The target is an allene oxide cyclase barrel-like domain-containing protein from Actinomycetes.

Target sequence: MNTATAITLEDIKEICHTTIVFGGKPESGEGAQFGVNLGSSVEFEDELYDADGTQIGTATGTSVIFARPDGTIMQIVSARDDYADGSVTWSGTYTMFPVTEPKSVPAHGISGRYHGLAGTRTFQLLDRPDPETSLIKSSLVLNG

Starting binder, a nanobody, with residues numbered in order along the chain: EVQLVESGGGLVQAGGSLRLSCVASGIISSFNAIAWYRQPPGNERDWVATIFNGNTTYADSVKGRFTVSRDNAKNTLYLQMNSLEPEDTATYYCWDEWRFIWGQGTLVTVSS

Computed backbone of the complex, before any changes:
């Protein structure tokens, strides 16, 4: 059996919980409130569920918001998925806006059945029910 | 309760200009990341532009023709549309990236 050629996890329901670690500042003006800005660093701890609603793992990581000289707003992410059968890291940069556009970064298996595999982690913001919680649809595709 | 209200749409000839407005009710400081979208007849909503922290980004189809600006004193976001083409015909929506809230839309029709 050649199982090392591909592993695909599709339609992952990811519930993302964020904490601002650095650079969160209120906007200026009347009724200023706490939010993220250029240079903000956030940590996240996400629950990962399959299509049936069963938790299959967690994702933990950090991200930073920055701007290119041409004004394009970017995020850089560094993260790890932990599943019952192994772990995967994923990291990279992507354009932040529009926030609802699917984003993709390189992924690498570091243990278990994912060990030595490489590919892509994709995620798409679907909703933000409160300032610290995001609902995300994601997928993981790894190849030998 | 926060609401976004668009205005300024109408009929314009190709090559013309319009300025749309998006006024937010409620907390002014929540205007951190606001976008314009448009929905052409019979199509899905397409992203047009976003202003975030004073920086603006635009879809390729509108770069150089459309400009987003903000008037914080009036809690208003503007979309200045120049060199309009018939393909710009759409209902234009204001979108709060932070709260995931849409406005009601304002129709822009560009005739040839």
């Amino acid at each position: 059996m050649n199982t090392a050629t591909a592993i695909t996890l599709e339609d992952i329901k990811e519930i993302c919980h964020t904490t601002i670690v650095f650079g969160g500042k209120p906007e200026s003006g009347e009724g200023a409130q706490f939010g993220v800005n250029l240079g903000s660093s956030v940590e996240f701890e996400d629950e990962l569920y399959d299509a049936d609603g069963t938790q299959i793992g967690t994702a933990t990581g950090t991200s930073v918001i920055f701007a290119r000289p041409d004004g394009t707003i970017m995020q850089i992410v560094s993260a790890r998925d932990d599943y019952a059968d192994g772990s995967v890291t994923w990291s990279g940069t992507y354009t932040m806006f529009p926030v609802t556009e699917p984003k993709s970064v390189p992924a690498h298996g570091i243990s278990g059945r994912y060990h030595g595999l490489a590919g892509t982690r994709t995620f798409q913001l679907l909703d933000r029910p409160d300032p610290e919680t995001s609902l995300i649809k994601s997928s993981l595709v790894l190849n030998g | 309760e926060v609401q976004l209200v668009e205005s300024g749409g109408g009929l314009v000839q190709a090559g013309g200009s319009l300025r749309l407005s998006c006024v937010a009710s409620g907390i002014i400081s929540s205007f951190n990341a606001i976008a314009w979208y448009r929905q052409p007849p019979g199509n899905e909503r397409d992203w047009v532009a976003t202003i975030f922290n004073g920086n603006t980004t635009y879809a390729d189809s509108v770069k150089g023709r459309f400009t987003v600006s903000r008037d914080n004193a009036k809690n208003t976001l503007y979309l200045q549309m120049n060199s309009l083409e018939p393909e710009d015909t759409a209902t234009y929506y204001c979108w709060d990236e932070w709260r995931f809230i849409w406005g009601q839309g304002t129709l822009v029709t560009v005739s040839s």

Every structure and every outcome below is computed, not measured: a model predicts how the two proteins sit together, and its view of the interface is the basis for each statement about binding.

## Step 1: S29G, T56I, R99L and F100Y

With S29G, T56I, R99L and F100Y together, the binder is expected to bind far less tightly than the best design so far, which at this point is the starting design. Phe100, in the binder's third loop (CDR3), matters most here: it lies against the target's Thr100, Leu125, Leu126, Asp127 and Arg128. Ser29 in CDR1 and Arg99 in CDR3 make only slight contacts, and Thr56 in CDR2 makes no steady one. For the variant, the model finds no placement it trusts, so there are no new contacts to compare. Tyr adds a polar hydroxyl to a well-buried ring, which may be unwelcome, but four mutations arrive together and none can be singled out. The starting design stays.

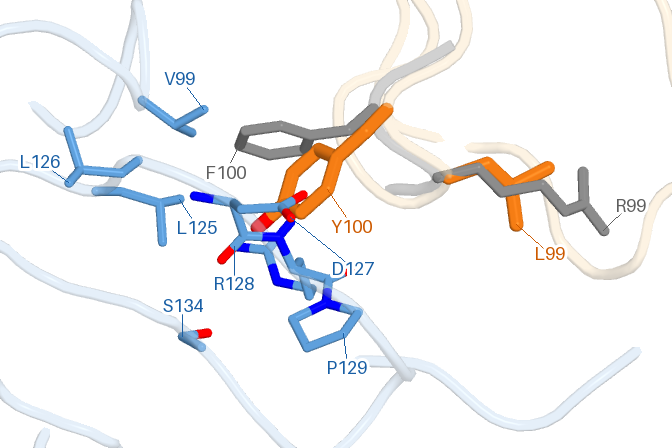
Close-up of F100Y and R99L, with the variant laid onto the earlier design's pose, near the target's Leu125, Leu126, Asp127 and Arg128; the old side chains are gray, the new ones orange and the target's residues blue. Only one of the repeated predictions is pictured each time, with dashes for its possible hydrogen bonds; a bond that most other predictions lack is treated as absent in the text.

## Step 2: T50I

The short version for T50I: likely much worse binding. Thr50 sits in the binder's CDR2 and rests against the target's Phe97, a ring that several binder residues share. Ile is larger and wholly nonpolar, which might seem a good match for an aromatic neighbor. Yet the model no longer settles on a reliable arrangement of the two proteins. A plausible reading is that the space beside Phe97 has little room for extra bulk. Since this is the only mutation, the predicted loss belongs to it. The starting design is still the best so far.

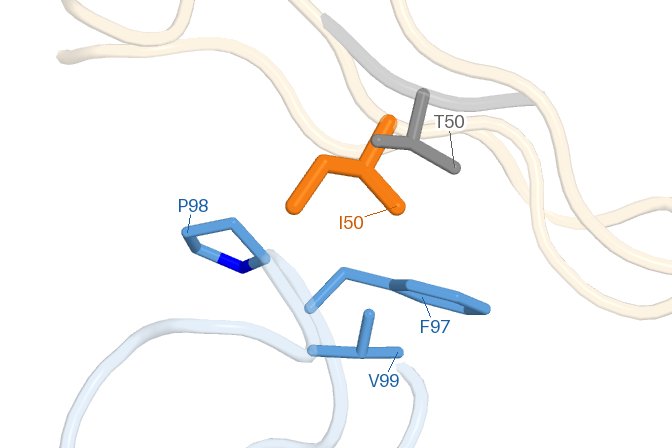
Close-up of T50I, with the variant laid onto the earlier design's pose, near the target's Phe97, Pro98 and Val99.

## Step 3: I34V and W98Y

The variant with I34V and W98Y shows far poorer predicted binding. Trp98, in CDR3, covers the target's Val36 with its broad aromatic surface. Ile34, in CDR1, has no steady contact with the target. Once both are changed, the model gives no dependable pose, so the fate of the individual contacts is unknown. Tyr is smaller than Trp and may cover Val36 less fully. That remains a guess, because I34V comes along with it and neither is tested alone. Nothing is carried forward.

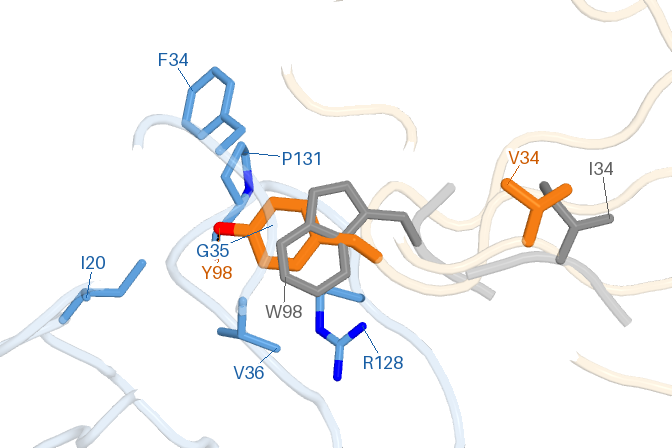
Close-up of W98Y and I34V near the target's Phe34, Gly35, Val36 and Arg128.

## Step 4: T50F, W98K, R99H and F100L

The variant with T50F, W98K, R99H and F100L binds the target worse, probably. Here the model does offer a pose, but a different one from before. Phe50 now lies against the target's Arg128, Asp130 and Pro131 instead of Phe97. Lys98 makes only a slight contact with Phe97, where Trp98 had covered Val36. Leu100 has left the Thr100 to Arg128 stretch and lightly meets Gly35, Val36, Ile73 and Met96. His99 grazes Val36, whereas Arg99 grazed Gln33. Replacing two large aromatic side chains in CDR3 may weaken the original grip, though the four mutations can't be separated. The starting design remains the best so far.

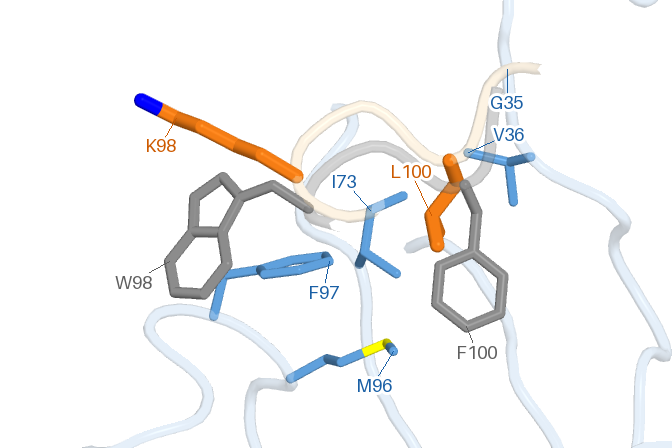
Close-up of F100L and W98K, with the old binder laid onto the new pose, near the target's Gly35, Val36, Ile73, Met96 and Phe97.

## Step 5: S29T, F31S, N32D and N53L

Taken together, S29T, F31S, N32D and N53L may well leave the binder holding the target as tightly as the best design so far. Contacts are exchanged rather than simply added. In CDR1, Asn32 gives up a side-chain hydrogen bond to the backbone of the target's Val36, and Asp32 only grazes Phe34 and Gly35. Ser31 now rests against Gly35, while Thr29 has no steady contact. In CDR2, Leu53 settles against Asn37 and Leu38, which Asn53 had touched only lightly, but neighboring Phe52 loses its packing on those same two residues. These gains and losses may roughly cancel. The starting design is kept.

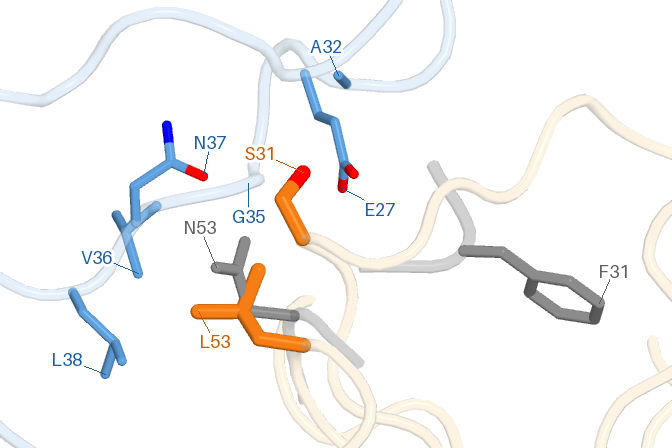
Close-up of N53L and F31S near the target's Gly35, Val36, Asn37 and Leu38.

## Step 6: I27R

The predicted binding call for I27R against the target is no change. Ile27, in CDR1, makes slight contact with the target's Gly31, and Arg27 does much the same, reaching Glu30 as well. A positive side chain near a negative one could help, but so light a contact may contribute little. Elsewhere, the side chain of the binder's Glu97 gains a hydrogen bond to the backbone of Val99, while Glu97's own backbone loses one to Arg128. Phe52 also lets go of Asn37. The mutation is not carried forward.

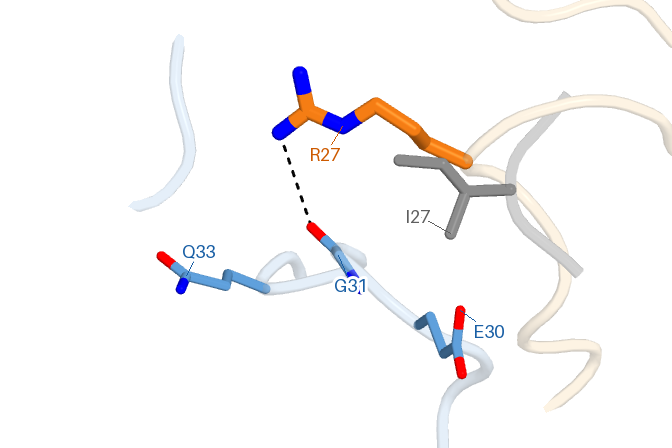
Close-up of I27R near the target's Glu30, Gly31 and Gln33.

## Step 7: T57M

With T57M, the binder is expected to bind more tightly. Thr57, in CDR2, has only light contact with the target's Gly71, Thr72, Ile73 and Phe97. Met57 packs firmly against Thr72, Ile73 and Phe97. Its longer, more hydrophobic side chain probably suits the nonpolar surface of Ile73 and Phe97. Other contacts shift too: Ile27 now rests on Glu30, and Glu97's side chain bonds to the backbone of Val99, while Phe52 loses Asn37 and Leu38. As a single mutation, T57M can take the credit for the predicted gain. It is carried forward into the new best design so far.

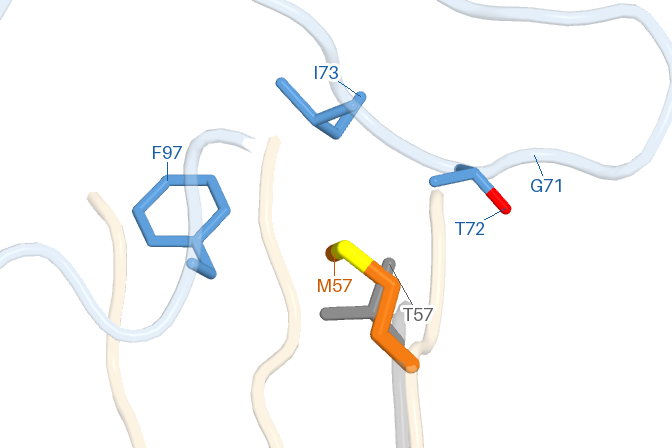
Close-up of T57M near the target's Gly71, Thr72, Ile73 and Phe97.

## Step 8: N32D and N53Q

The short version for N32D with N53Q: likely better binding. In the current best design, Asn53 in CDR2 only brushes the target's Leu38. Gln53 lies against both Asn37 and Leu38, and its side chain forms hydrogen bonds with Asn37 and with the backbone of Leu38. Phe52 also regains its contact with Leu38. In CDR1, Asn32 had just a slight contact with Gly31, and Asp32 has no steady one. The longer polar side chain of Gln may help it reach these partners. The contacts point toward position 53, but the two mutations are not tested apart, so the credit stays shared. Both are carried forward.

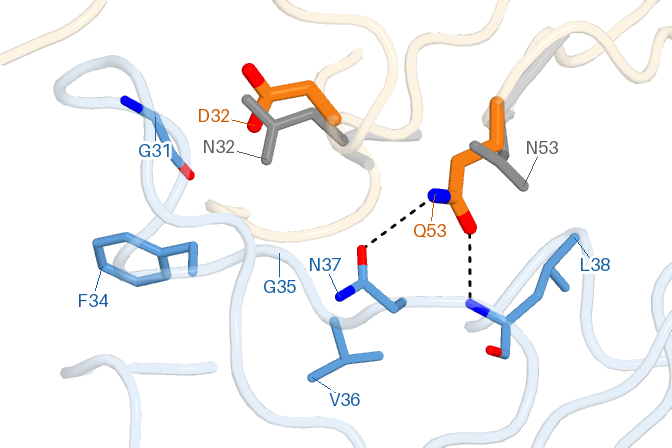
Close-up of N53Q and N32D near the target's Gly31, Val36, Asn37 and Leu38.

## Step 9: N55L

The N55L variant shows poorer predicted binding. Asn55, in CDR2, rests against the target's Gly71 and Ile73. Leu55 keeps Ile73 but gives up Gly71, and nearby Gln53 loses its hydrogen bond to Asn37. Leu is more hydrophobic than Asn, yet here that seems not to make up for the contacts that disappear. The best design so far keeps Asn55.

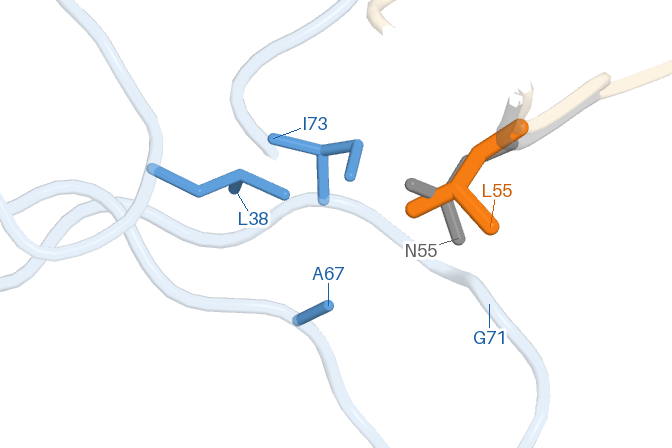
Close-up of N55L near the target's Leu38, Ala67, Gly71 and Ile73.

## Step 10: N55Y

The N55Y variant binds the target about equally well, probably. At the same CDR2 position, Tyr55 keeps the target's Gly71 and Ile73 and adds Leu38 and Ala67, as its larger aromatic side chain might allow. Meanwhile, Trp98 in CDR3 loses its packing on Val36. The local gain and the distant loss may offset each other. Asn55 remains in the best design so far.

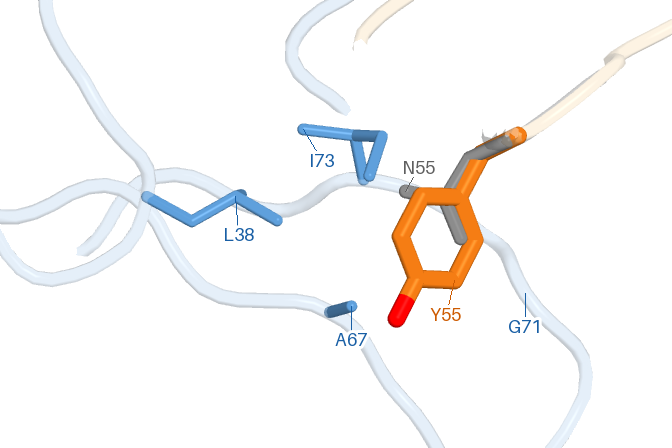
Close-up of N55Y near the target's Leu38, Ala67, Gly71 and Ile73.

## Step 11: F31E and F52D

As a pair, F31E and F52D may well bind the target far less tightly than the best design so far. Phe31, in CDR1, leans on the target's Pro26 and Asn37. Phe52, in CDR2, lies against Leu38, Ile73 and Phe97, a distinctly nonpolar group. After the mutations the model can't place the binder with any assurance. Swapping two aromatic rings for negatively charged side chains probably removes hydrophobic packing and puts charge where it is poorly matched. Which of the two does more harm is not known. Neither is kept.

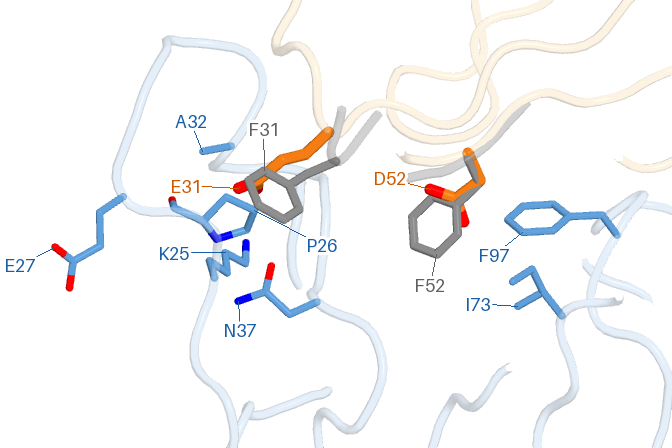
Close-up of F31E and F52D, with the variant laid onto the earlier design's pose, near the target's Pro26, Asn37, Ile73 and Phe97.

## Step 12: I27L, F31W, D32Y and F100L

The predicted binding call for I27L, F31W, D32Y and F100L against the target is a loss. One contact set improves: Tyr32 rests on the target's Pro26, Gly35 and Val36, and its side chain hydrogen-bonds to the backbone of Val36. Others shrink. Leu27 loses Glu30, and Trp31 loses Pro26 and Asn37. In CDR3, Phe100 had spanned Val99 through Arg128, but Leu100 keeps only Leu125 and Asp127. Trp98 also loses Met96. Leu is smaller than Phe and not aromatic, so it may cover less of this surface, though the blame can't be divided among four mutations. The best design so far is unchanged.

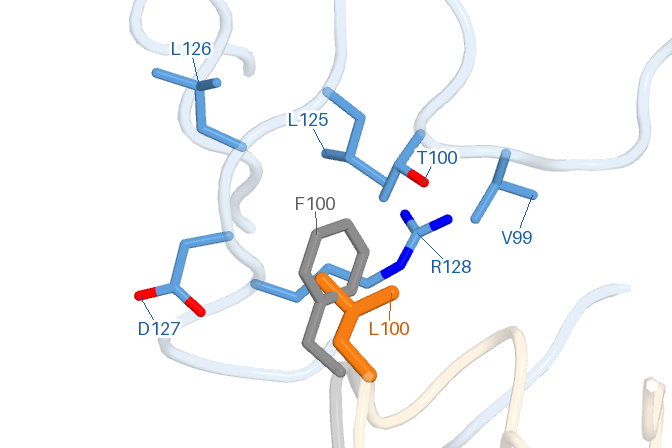
Close-up of F100L near the target's Thr100, Leu125, Leu126, Asp127 and Arg128.

## Step 13: S29T, F31N, N55Y and W95F

With S29T, F31N, N55Y and W95F, the binder is expected to bind more tightly. Tyr55 lies against the target's Ala67, Gly71 and Ile73. In CDR3, Phe95 packs against Thr100, which Trp95 had only touched, and Phe52 adds Ile65. There are costs: Gln53 loses both of its hydrogen bonds, Trp98 loses Val36, and Asn31 keeps just a light contact with Asn37. Thr29 merely grazes Glu27. N55Y alone was predicted to change nothing, so the gain probably depends on the other mutations or on the combination. The fuller aromatic packing may contribute. All four are carried forward.

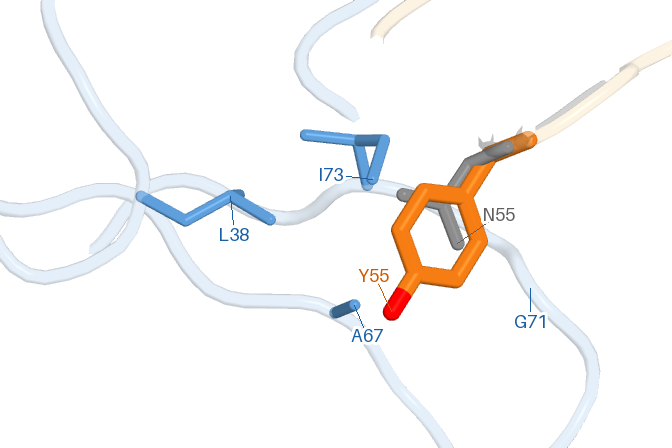
Close-up of N55Y near the target's Leu38, Ala67, Gly71 and Ile73.

## Step 14: I34L, G54E, Y55F and F95W

The short version for I34L, G54E, Y55F and F95W: likely worse binding. The contacts give little hint of why. Phe55 holds everything Tyr55 held and adds the target's Leu38. Trp95 still packs against Thr100, and Phe100 gains Arg128. Neither Leu34 nor Glu54 has a steady contact, just like the residues they replace. The cause is therefore left open, and the best design so far stays as it is.

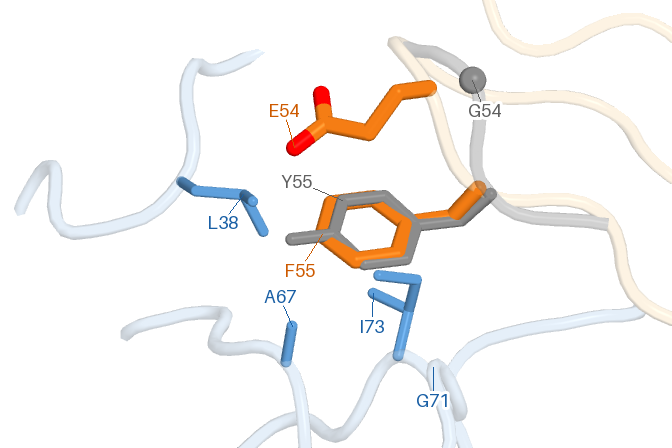
Close-up of Y55F and G54E near the target's Leu38, Ala67, Gly71 and Ile73.

## Step 15: Y55W, M57V, E97D and F100I

The variant with Y55W, M57V, E97D and F100I shows far poorer predicted binding. Trp55 matches Tyr55's contacts, and Gln53 recovers its hydrogen bonds to Asn37 and to the backbone of Leu38. The losses lie elsewhere. Val57 only skims Gly71 and Ile73, where Met57 had packed on Ile73 and Phe97. Asp97 still rests on Phe97 and Val99 but loses the side-chain bond to Val99's backbone and the backbone bond to Arg128. Ile100 drops Thr100 and Leu126. Shorter side chains at 57 and 97 may simply reach less far, but the four effects can't be separated. None is kept.

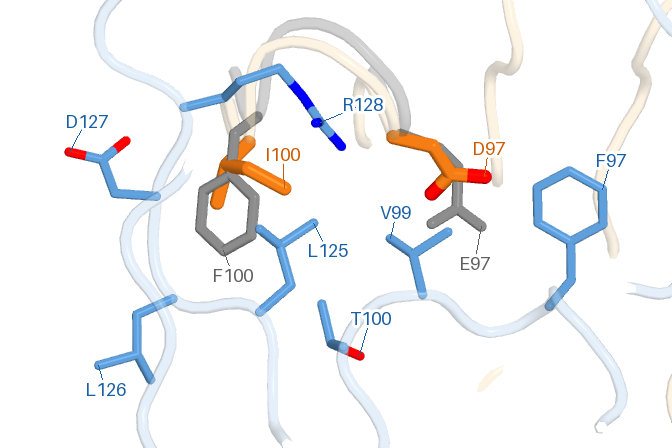
Close-up of F100I and E97D near the target's Phe97, Val99, Leu125, Leu126 and Arg128.

## Step 16: G54E

The G54E variant binds the target about equally well, probably. Gly54, in CDR2, has no steady contact with the target, and neither does Glu54. Gln53 next door loses its packing on Leu38, with no clear predicted cost. A side chain that meets nothing may have little influence. This also suggests that G54E by itself does not account for the loss in step 14. The mutation is not carried forward.

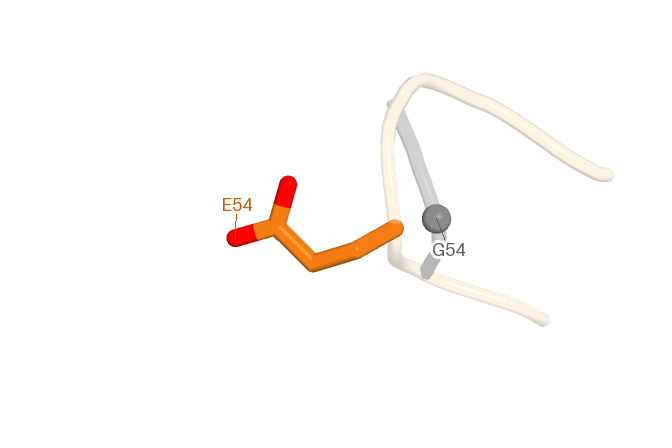
Close-up of G54E, with no target residue close enough to be drawn.

## The best design overall

The overall best is the design from step 13. It differs from the start by S29T, F31N, N32D, N53Q, N55Y, T57M and W95F, and is predicted to bind far more tightly than the starting design.

Final binder sequence: EVQLVESGGGLVQAGGSLRLSCVASGIITSNDAIAWYRQPPGNERDWVATIFQGYTMYADSVKGRFTVSRDNAKNTLYLQMNSLEPEDTATYYCFDEWRFIWGQGTLVTVSS

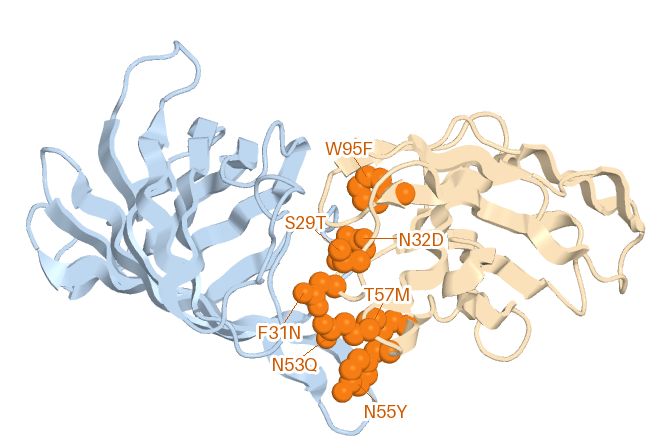
The whole final complex, with the target pale blue, the binder pale orange and the side chains that differ from the start shown as orange spheres.

## What this target wants from a binder

The predictions favor a mostly hydrophobic, aromatic interface built around the target's Phe97, with Ile73 and the Leu125 to Asp127 stretch alongside. In CDR2, Phe52 covers Leu38, Ile65, Ile73 and Phe97, and a negative charge there is best avoided, though F52D was only tried with F31E. Position 50 favors the modest size of Thr: Ile alone is predicted to be far worse, and Phe appears only in a losing group. Position 57 favors a long, flexible hydrophobic side chain, and Met has the clearest support because it was tested alone.

Position 53 suits Gln, which can reach Asn37 and Leu38, although its gain is shared with N32D. At 55, Tyr works within the best combination but is neutral alone, while Leu alone is predicted to be worse.

In CDR3, the predictions favor keeping Phe100, Trp98 and Glu97. Every substitution tried at these positions sits in a losing group, so the case is suggestive rather than proven. Phe95 belongs to the best combination, with its own share unknown. Ala33, Tyr37 and Trp47 also touch the target and were never varied, so keeping them is the cautious choice. At the edges, I27R and G54E each change little alone, which suggests that effort is better spent on the residues that meet the hydrophobic center.